# Fitting a minibinder to a NERD domain-containing protein

The surface this binder covers is a largely hydrophobic stretch of sheet, flanked by helices and edged by loops. It belongs to a NERD domain-containing protein from Lentisphaerae bacterium RIFOXYA12_FULL_48_11, and the sequence may represent just one domain. Every structure and binding verdict here comes from computation, not from experiment.

Target: MVIPKEPVWKAAERRVGEALAGLLLDGYLIFNDIKFRYGNIDHVVVRPDGTFVLTETKSQTGRVTSDGRRILVNGRQLKTNPISQVMRSIRWVRNLAKRLFGKNPWIVAVLVFPNAKVNIKHSVKRVNVMDAKKLLDFIRSYSRRA

Starting binder: MKDKLKEEFKKIFKEHGADDEIIKRYYSGMDPMGELIFELQLEALGSDDEESYEEAFAYVKEIFSETAKKLFKVYKEKK

Predicted starting complex, target first:
Amino acid sequence: MVIPKEPVWKAAERRVGEALAGLLLDGYLIFNDIKFRYGNIDHVVVRPDGTFVLTETKSQTGRVTSDGRRILVNGRQLKTNPISQVMRSIRWVRNLAKRLFGKNPWIVAVLVFPNAKVNIKHSVKRVNVMDAKKLLDFIRSYSRRA
Amino acid sequence: MKDKLKEEFKKIFKEHGADDEIIKRYYSGMDPMGELIFELQLEALGSDDEESYEEAFAYVKEIFSETAKKLFKVYKEKK
Repeated sequence: MVIPKEPVWKAAERRVGEALAGLLLDGYLIFNDIKFRYGNIDHVVVRPDGTFVLTETKSQTGRVTSDGRRILVNGRQLKTNPISQVMRSIRWVRNLAKRLFGKNPWIVAVLVFPNAKVNIKHSVKRVNVMDAKKLLDFIRSYSRRA
Repeated sequence: MKDKLKEEFKKIFKEHGADDEIIKRYYSGMDPMGELIFELQLEALGSDDEESYEEAFAYVKEIFSETAKKLFKVYKEKK
């Protein structure tokens, strides 16, 4: 049987979505694979306090680091800059939400590498980078800073 | 459009067995997201004719249904 007819990137995305389901009983909402003009947003988590957590999943294996500007996987840049990808999604969502609701929603960006070791302690250009093991604790414990 | 989305959310959640407390608990986060997802889909379609409105609305219904299924699977497993 050809077990992985599903691409590795899609399997990684699904695993992250399944992990996020652990938040559901605590009043979080989870939206997966949300289409917009310039692509898809893999997961949108809405916290009970109204914070939007936009989550993008990357399926690369190995070691994830940063030079402060870019994400490096095994010392190399990705073909598509994941920081730029996430920031485009955030800008589009923020601008639309401003038009619809008259105010900017609080949006947090997360980049998840479930198949890699993430050696990044903080964010890169305000995008929080982590493996899947830290994802739920990050979302639960995130604190807004004025 | 907000009223249509609100009623559709309630309908879908009730179909999965949600009581009023569960609907109230999750609706405050769904209200802005339903409208946002609808408008994002309209922009992706590139048109605002009636066919596009129906497609965008159907998309939001699918998203609400997917969310409800996952939530109530977790509720069932907790029992």

The binder has 79 residues and meets the target with its second and third helices. Each step edits the best design so far, called the reference, and is compared with it. All edits are in the binder.

## The target's central sheet and its borders

Q: Step 1 is Y26V, in the binder's second helix. How does valine compare with tyrosine?

A: It comes out behind in the prediction. Tyr26 hydrogen-bonds to the backbone of the target's Leu24 and lies against Gly27 and Leu29. Valine is short and has no hydroxyl, so it probably cannot do the same, though the variant's pose is too uncertain to tell.

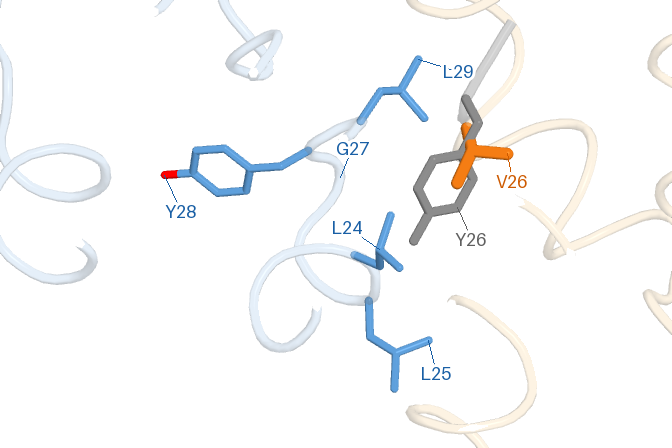
Y26V near the target's Leu24, Gly27 and Leu29, with the old side chain gray, the new one orange and target residues blue. Only one of the repeated predictions is pictured each time, with dashes for its possible hydrogen bonds; only those that persist from model to model count as bonds in the text.

Q: Step 2 pairs Y26L with T67V in the third helix. What follows?

A: The calculation disfavors the pair. Leu26 still meets the target's Gly27 and Leu29 but lacks the bond to Leu24. Val67 trades threonine's bond to the target's Ile30 backbone for contact with Phe31, which the binder's Phe64 also reaches. Losing either hydroxyl could be responsible.

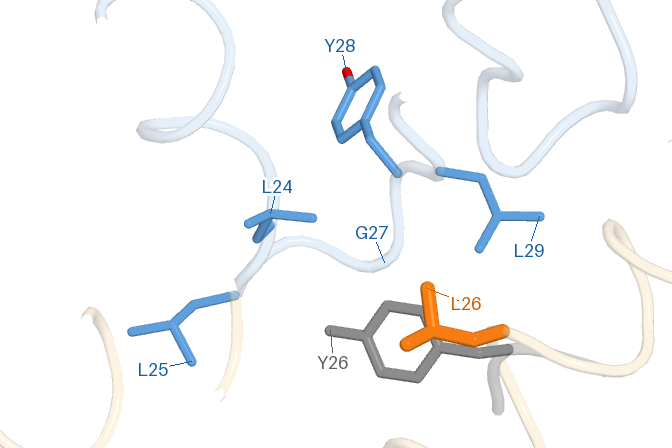
Y26L beside the target's Leu24, Gly27 and Leu29.

Q: Step 3 puts a charge in the second helix with L36E. How does it fare?

A: It is much less likely to bind, by the model. Leu36 rests against Leu96 and Ala97 on a target helix. The variant has no reliable pose, but burying a carboxylate among nonpolar groups would be costly.

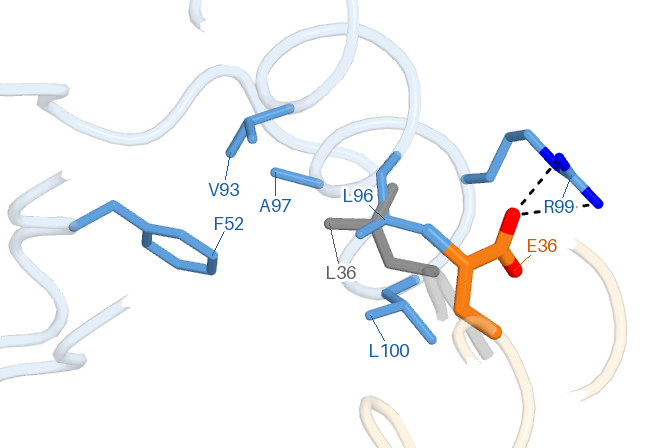
L36E near the target's Phe52, Leu96 and Ala97.

Q: Step 4 combines R25T and G29D, both in the second helix. What is the result?

A: The design is predicted to bind more weakly. Arg25 hydrogen-bonds to the target's Leu25 backbone, while Gly29 only grazes its Leu29 and Val46. Threonine may be too short, or aspartate too polar; the uncertain pose and the paired edits leave this open.

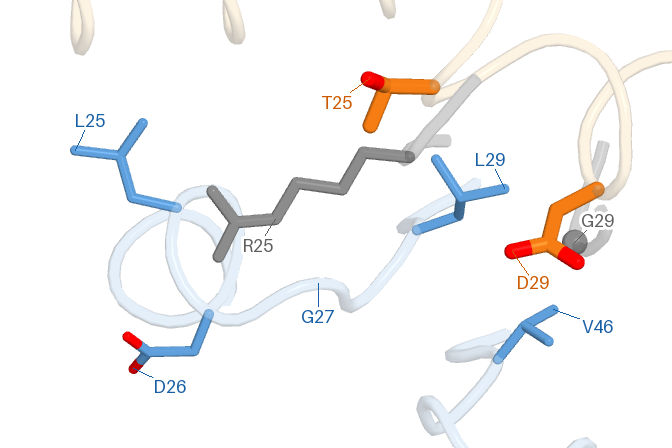
G29D and R25T near the target's Leu25, Leu29 and Val46.

Q: Step 5 is G29Y alone. What does a ring do in place of glycine?

A: It is disfavored by the calculation. Where glycine makes only faint contact, Tyr29 leans on the target's Leu29 and Pro48 and hydrogen-bonds to the Pro48 backbone. These added contacts do not explain the decline.

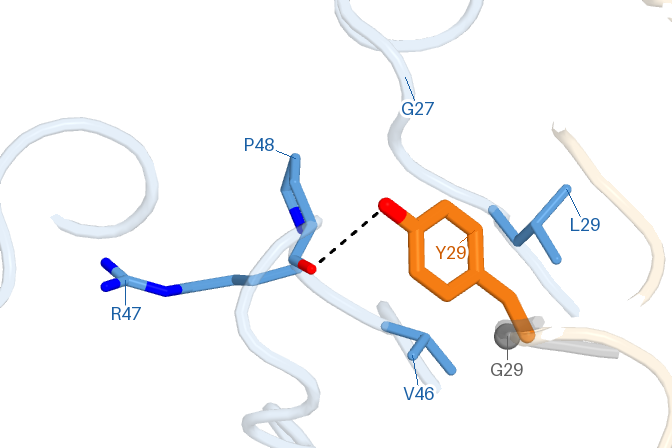
G29Y beside the target's Leu29, Val46 and Pro48.

Q: Step 6 changes the next residue with M30N. How does asparagine do?

A: It comes out far behind in the prediction. Met30 lies across Leu29 and Phe31 on a target strand. No dependable pose emerges for the variant, but a short, polar amide is probably a poor cover for these oily side chains.

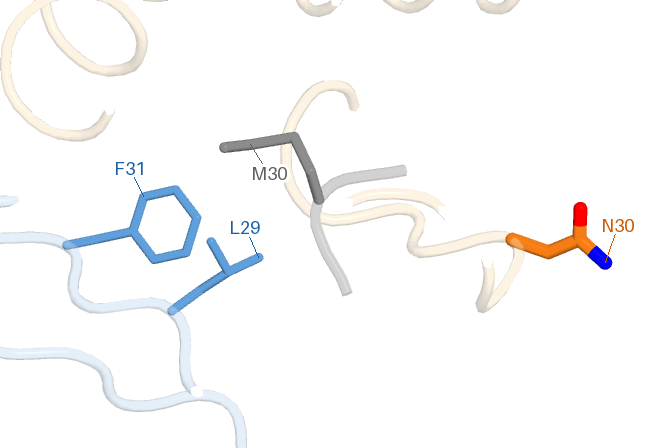
M30N, laid onto the earlier design's pose, by the target's Leu29 and Phe31.

## The target's Ile34 loop and Leu96 helix

Q: Step 7 swaps isomers in the third helix with I63L. Does the branching matter?

A: The edit is predicted to be tolerated, with little change. Ile63 touches the target's Phe31 and Ile34. Leucine keeps only Ile34, while the binder's Gln41 gains a bond to the target's Lys35 backbone. Similar size and chemistry seem sufficient. The starting design remains the reference.

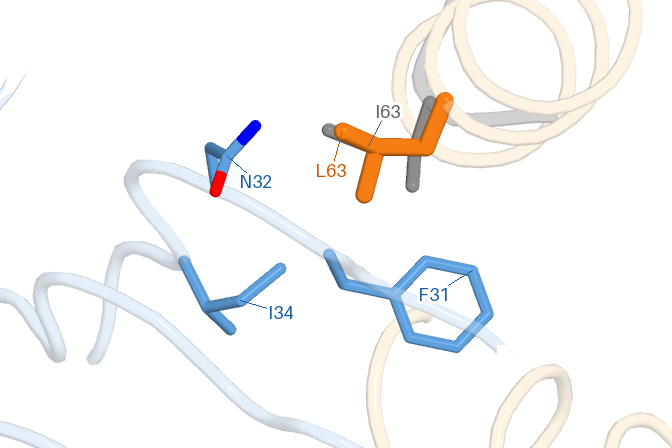
I63L beside the target's Phe31 and Ile34.

Q: Step 8 joins R25F to L36Q. What does the model make of them?

A: The pair is predicted to be severely damaging, and its pose is unreliable. Phenylalanine cannot make arginine's side-chain bond to the target's Leu25, and glutamine brings a polar group to the site by Leu96 and Ala97. This echoes L36E, though neither edit can be singled out.

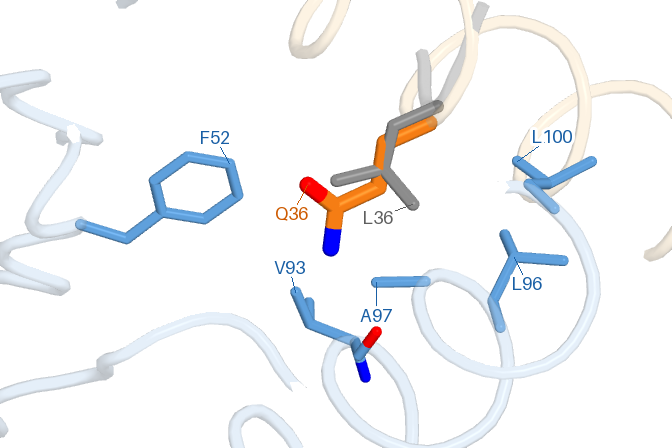
L36Q, laid onto the earlier design's pose, near the target's Phe52, Leu96 and Ala97.

Q: Step 9 makes L40M in the second helix and Y75L in the third. Where does that leave the design?

A: It is more likely to bind, by the model, and becomes the reference. Met40 keeps leucine's contacts with the target's Phe36 and Leu96, and Leu75 keeps tyrosine's with Leu25. The binder's Gln41 gains a bond to the target's Lys35 backbone, while its Glu43 and Thr67 lose theirs to Trp92 and Ile30. The nonpolar fit may be better, but neither edit can claim the credit alone.

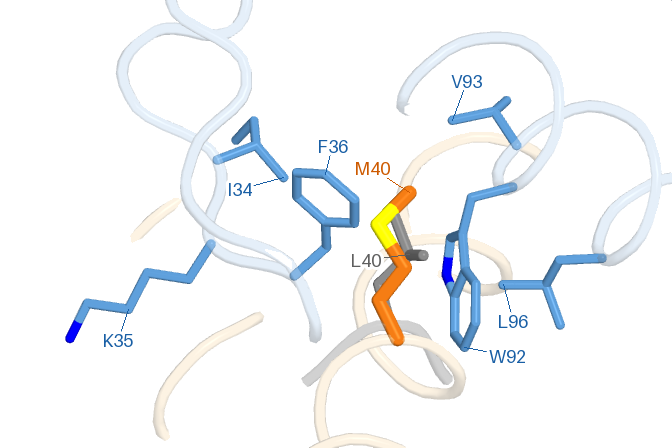
L40M among the target's Ile34, Phe36 and Leu96.

Q: Step 10 is I63Y. How does an aromatic side chain fare here?

A: It is predicted to bind far more weakly. Tyr63 keeps the target's Phe31 but exchanges Ile34 for Asn32, bonding to its backbone. The binder's Tyr26 gains contact with the target's Leu24, while Tyr59 stops leaning on Lys35. Since leucine is tolerated, the ring's bulk may be disturbing the fit along this loop.

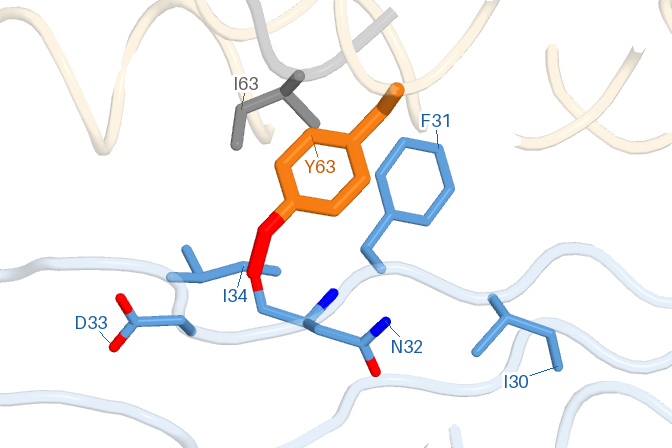
I63Y beside the target's Phe31, Asn32 and Ile34.

Q: Step 11 tries the same ring in the second helix, as L36Y. What happens?

A: The calculation disfavors it. In this reference, Leu36 nestles among the target's Phe52, Leu96, Ala97, Leu100 and Phe101. Tyrosine keeps all but Leu100, while the binder's Glu39 loses the target's Leu96 and Gln41 its bond to Lys35. The pocket may suit neither the bulk nor the hydroxyl.

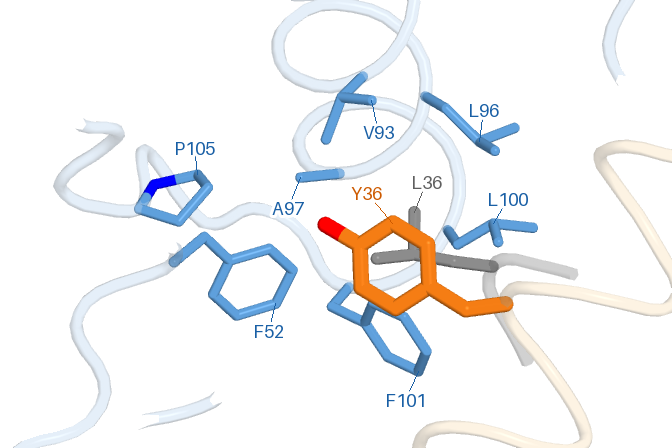
L36Y among the target's Phe52, Leu96, Ala97 and Phe101.

## The target's flanking helices and Lys35 loop

Q: Step 12 removes a charge from the third helix with K70Q. What is the effect?

A: The edit is predicted to be advantageous and is carried forward. Lys70 only brushes the target's Leu24 and Asn32, whereas Gln70 settles against Ala21 and Leu24. A shorter, neutral side chain plausibly sits more easily on this nonpolar helix face.

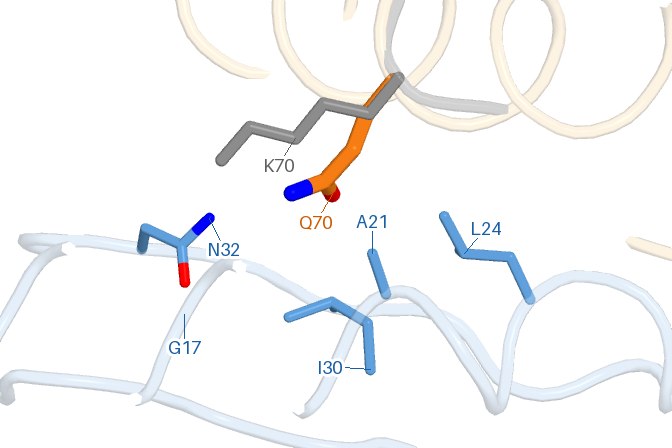
K70Q near the target's Ala21, Leu24 and Asn32.

Q: Step 13 is L36W. How does the largest side chain do?

A: It falls far behind in the prediction. Leucine here touches the target's Phe52, Leu96 and Ala97, and tryptophan adds Val93, Leu100 and Phe101. The binder's Val74 gains the target's Ala21, but its Tyr26, Glu35 and Ile37 lose Gly27, Phe101 and Ile34, respectively. An oversized residue may gather contacts while prying its neighbors away.

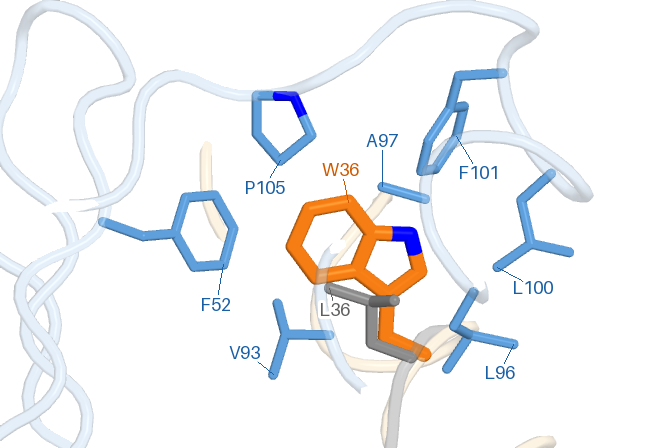
L36W among the target's Phe52, Val93, Leu96 and Phe101.

Q: Step 14 lengthens a second-helix side chain with A44R. What is the verdict?

A: It is favored by the calculation and joins the reference. Ala44 scarcely reaches the target's Phe36 and Arg37; arginine lies along both and along Lys35. That contact seems to outweigh the like charge of nearby Lys35. Elsewhere, the binder's Gln70 bonds to the target's Asn32 and Val74 meets Ala21, while Tyr26 and Met33 give up some packing.

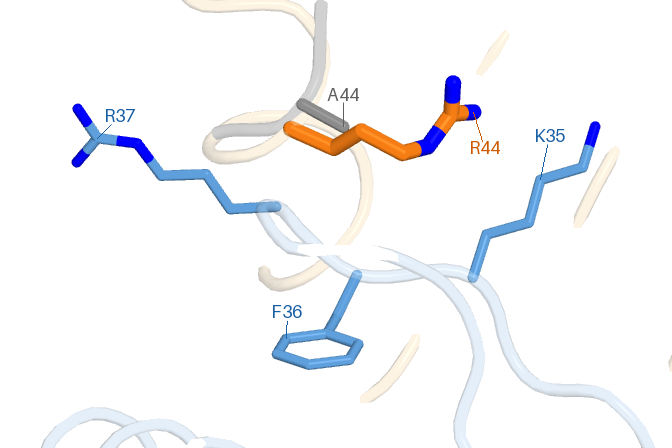
A44R beside the target's Lys35, Phe36 and Arg37.

Q: Step 15 is T67N, in the third helix. Does exchanging polar residues matter?

A: It comes out about level in the prediction, so the reference stands. Thr67 now only skims the target's Ile30 and Phe31, and asparagine rests on Phe31. The binder's Gln70 trades its bond to the target's Asn32 for contact with Leu24, and Arg25 and Ile37 lose hold of Leu25 and Ile34. The shifts apparently balance.

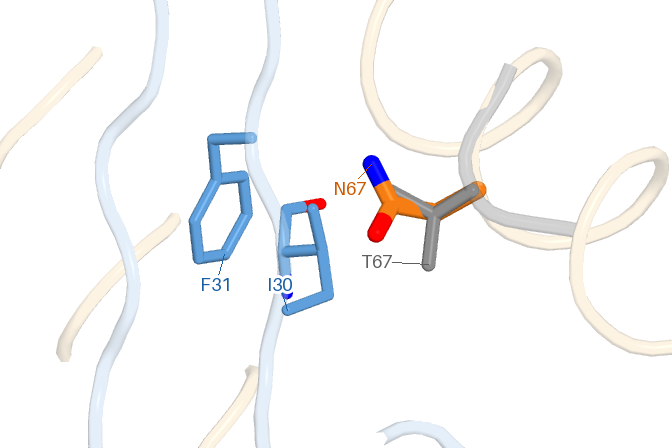
T67N beside the target's Ile30 and Phe31.

Q: Step 16 makes L71M, one turn further along. Can methionine stand in for leucine?

A: The variant is less likely to bind, by the model. Leu71 sits against the target's Leu24, which methionine hardly reaches. The binder's Tyr26 and Gln70 gain contacts, while Arg25, Leu36 and Val74 lose some. Leucine's branched shape probably fits this spot better.

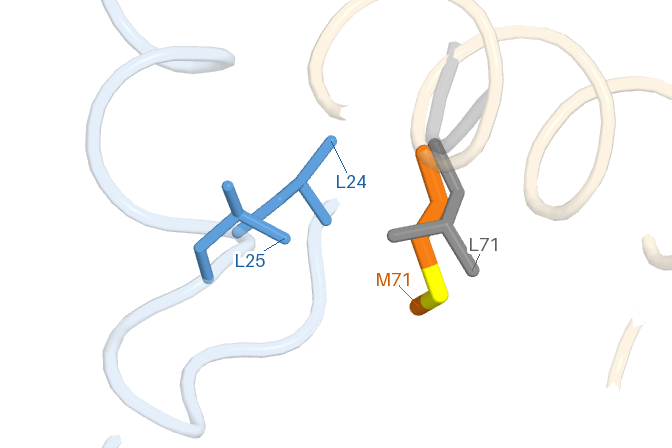
L71M beside the target's Leu24 and Leu25.

Q: Step 17 is R44Q. What happens when the charge next to the target's Lys35 goes?

A: The design is predicted to bind more weakly. Glutamine, like the original alanine, makes only glancing contact with the loop that arginine covers. The binder's Tyr26 and Met33 recover packing, but Ile37, Met40 and Gln70 lose contacts. Reach appears to matter more here than avoiding a like charge.

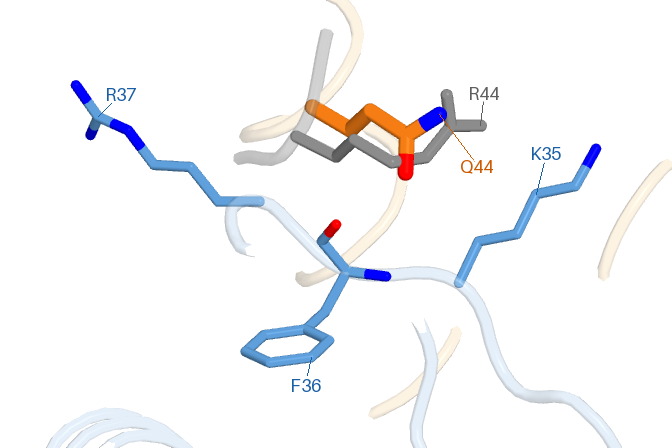
R44Q beside the target's Lys35, Phe36 and Arg37.

Q: Step 18 replaces a proline in the second helix with P32V. How does valine fare?

A: It comes out ahead in the prediction and is kept. Pro32 touches the target's Phe101, and valine reaches Phe52 as well, perhaps filling the space between the rings better. The binder's Tyr26 and Met33 regain packing, although Leu36 loses the target's Leu100 and Phe101, and Gln70 its bond to Asn32.

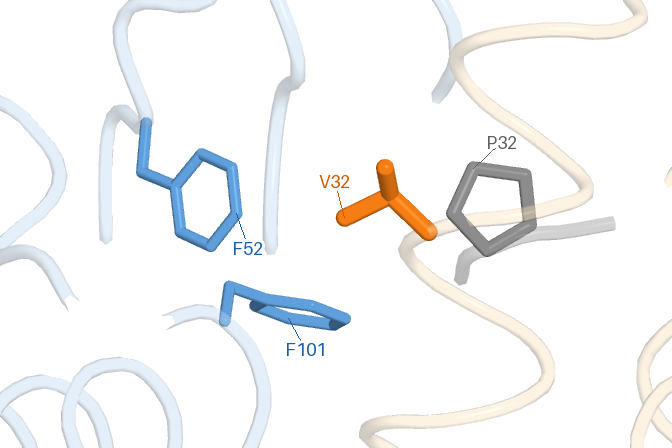
P32V beside the target's Phe52 and Phe101.

## The whole interface

The best design carries P32V, L40M, A44R, K70Q and Y75L. It is predicted to bind far more tightly than the starting binder, and its modelled interface is confident.

Final binder: MKDKLKEEFKKIFKEHGADDEIIKRYYSGMDVMGELIFEMQLERLGSDDEESYEEAFAYVKEIFSETAKQLFKVLKEKK

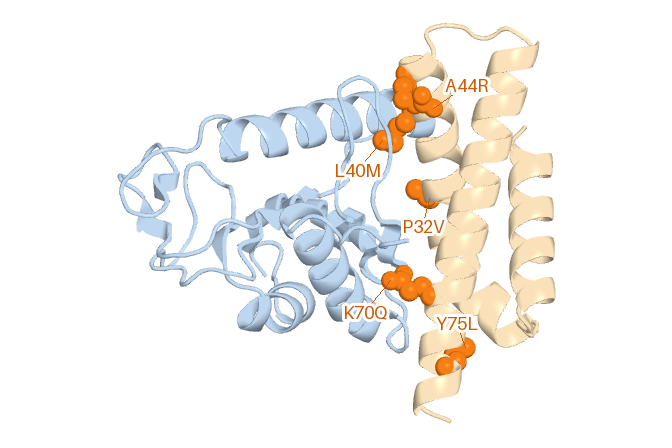
The final complex, with the target pale blue, the binder pale orange and side chains that differ from the start as orange spheres.

The predictions favor a nonpolar center of moderately sized side chains. The binder's Met30, Met33, Ile37 and Ile63 gather around the target's Phe31, while Val32, Leu36 and Met40 cover the patch formed by Phe52, Leu96, Phe101 and Phe36. Leucine leads everything tried at position 36, and position 63 accepts isoleucine or leucine.

At the edges, the calculations favor tyrosine at binder position 26, neutral glutamine at 70, leucine at 71 and a long arginine at 44. Backbone bonds from the binder's Gln41 and Tyr59 to the target's Lys35 loop, and a salt bridge from Glu43 to the target's Arg99, round out the model, though no edit tests them directly.

The predictions argue against polar side chains at binder positions 30 and 36, and against large rings at 29, 36 and 63, even when those rings make new contacts.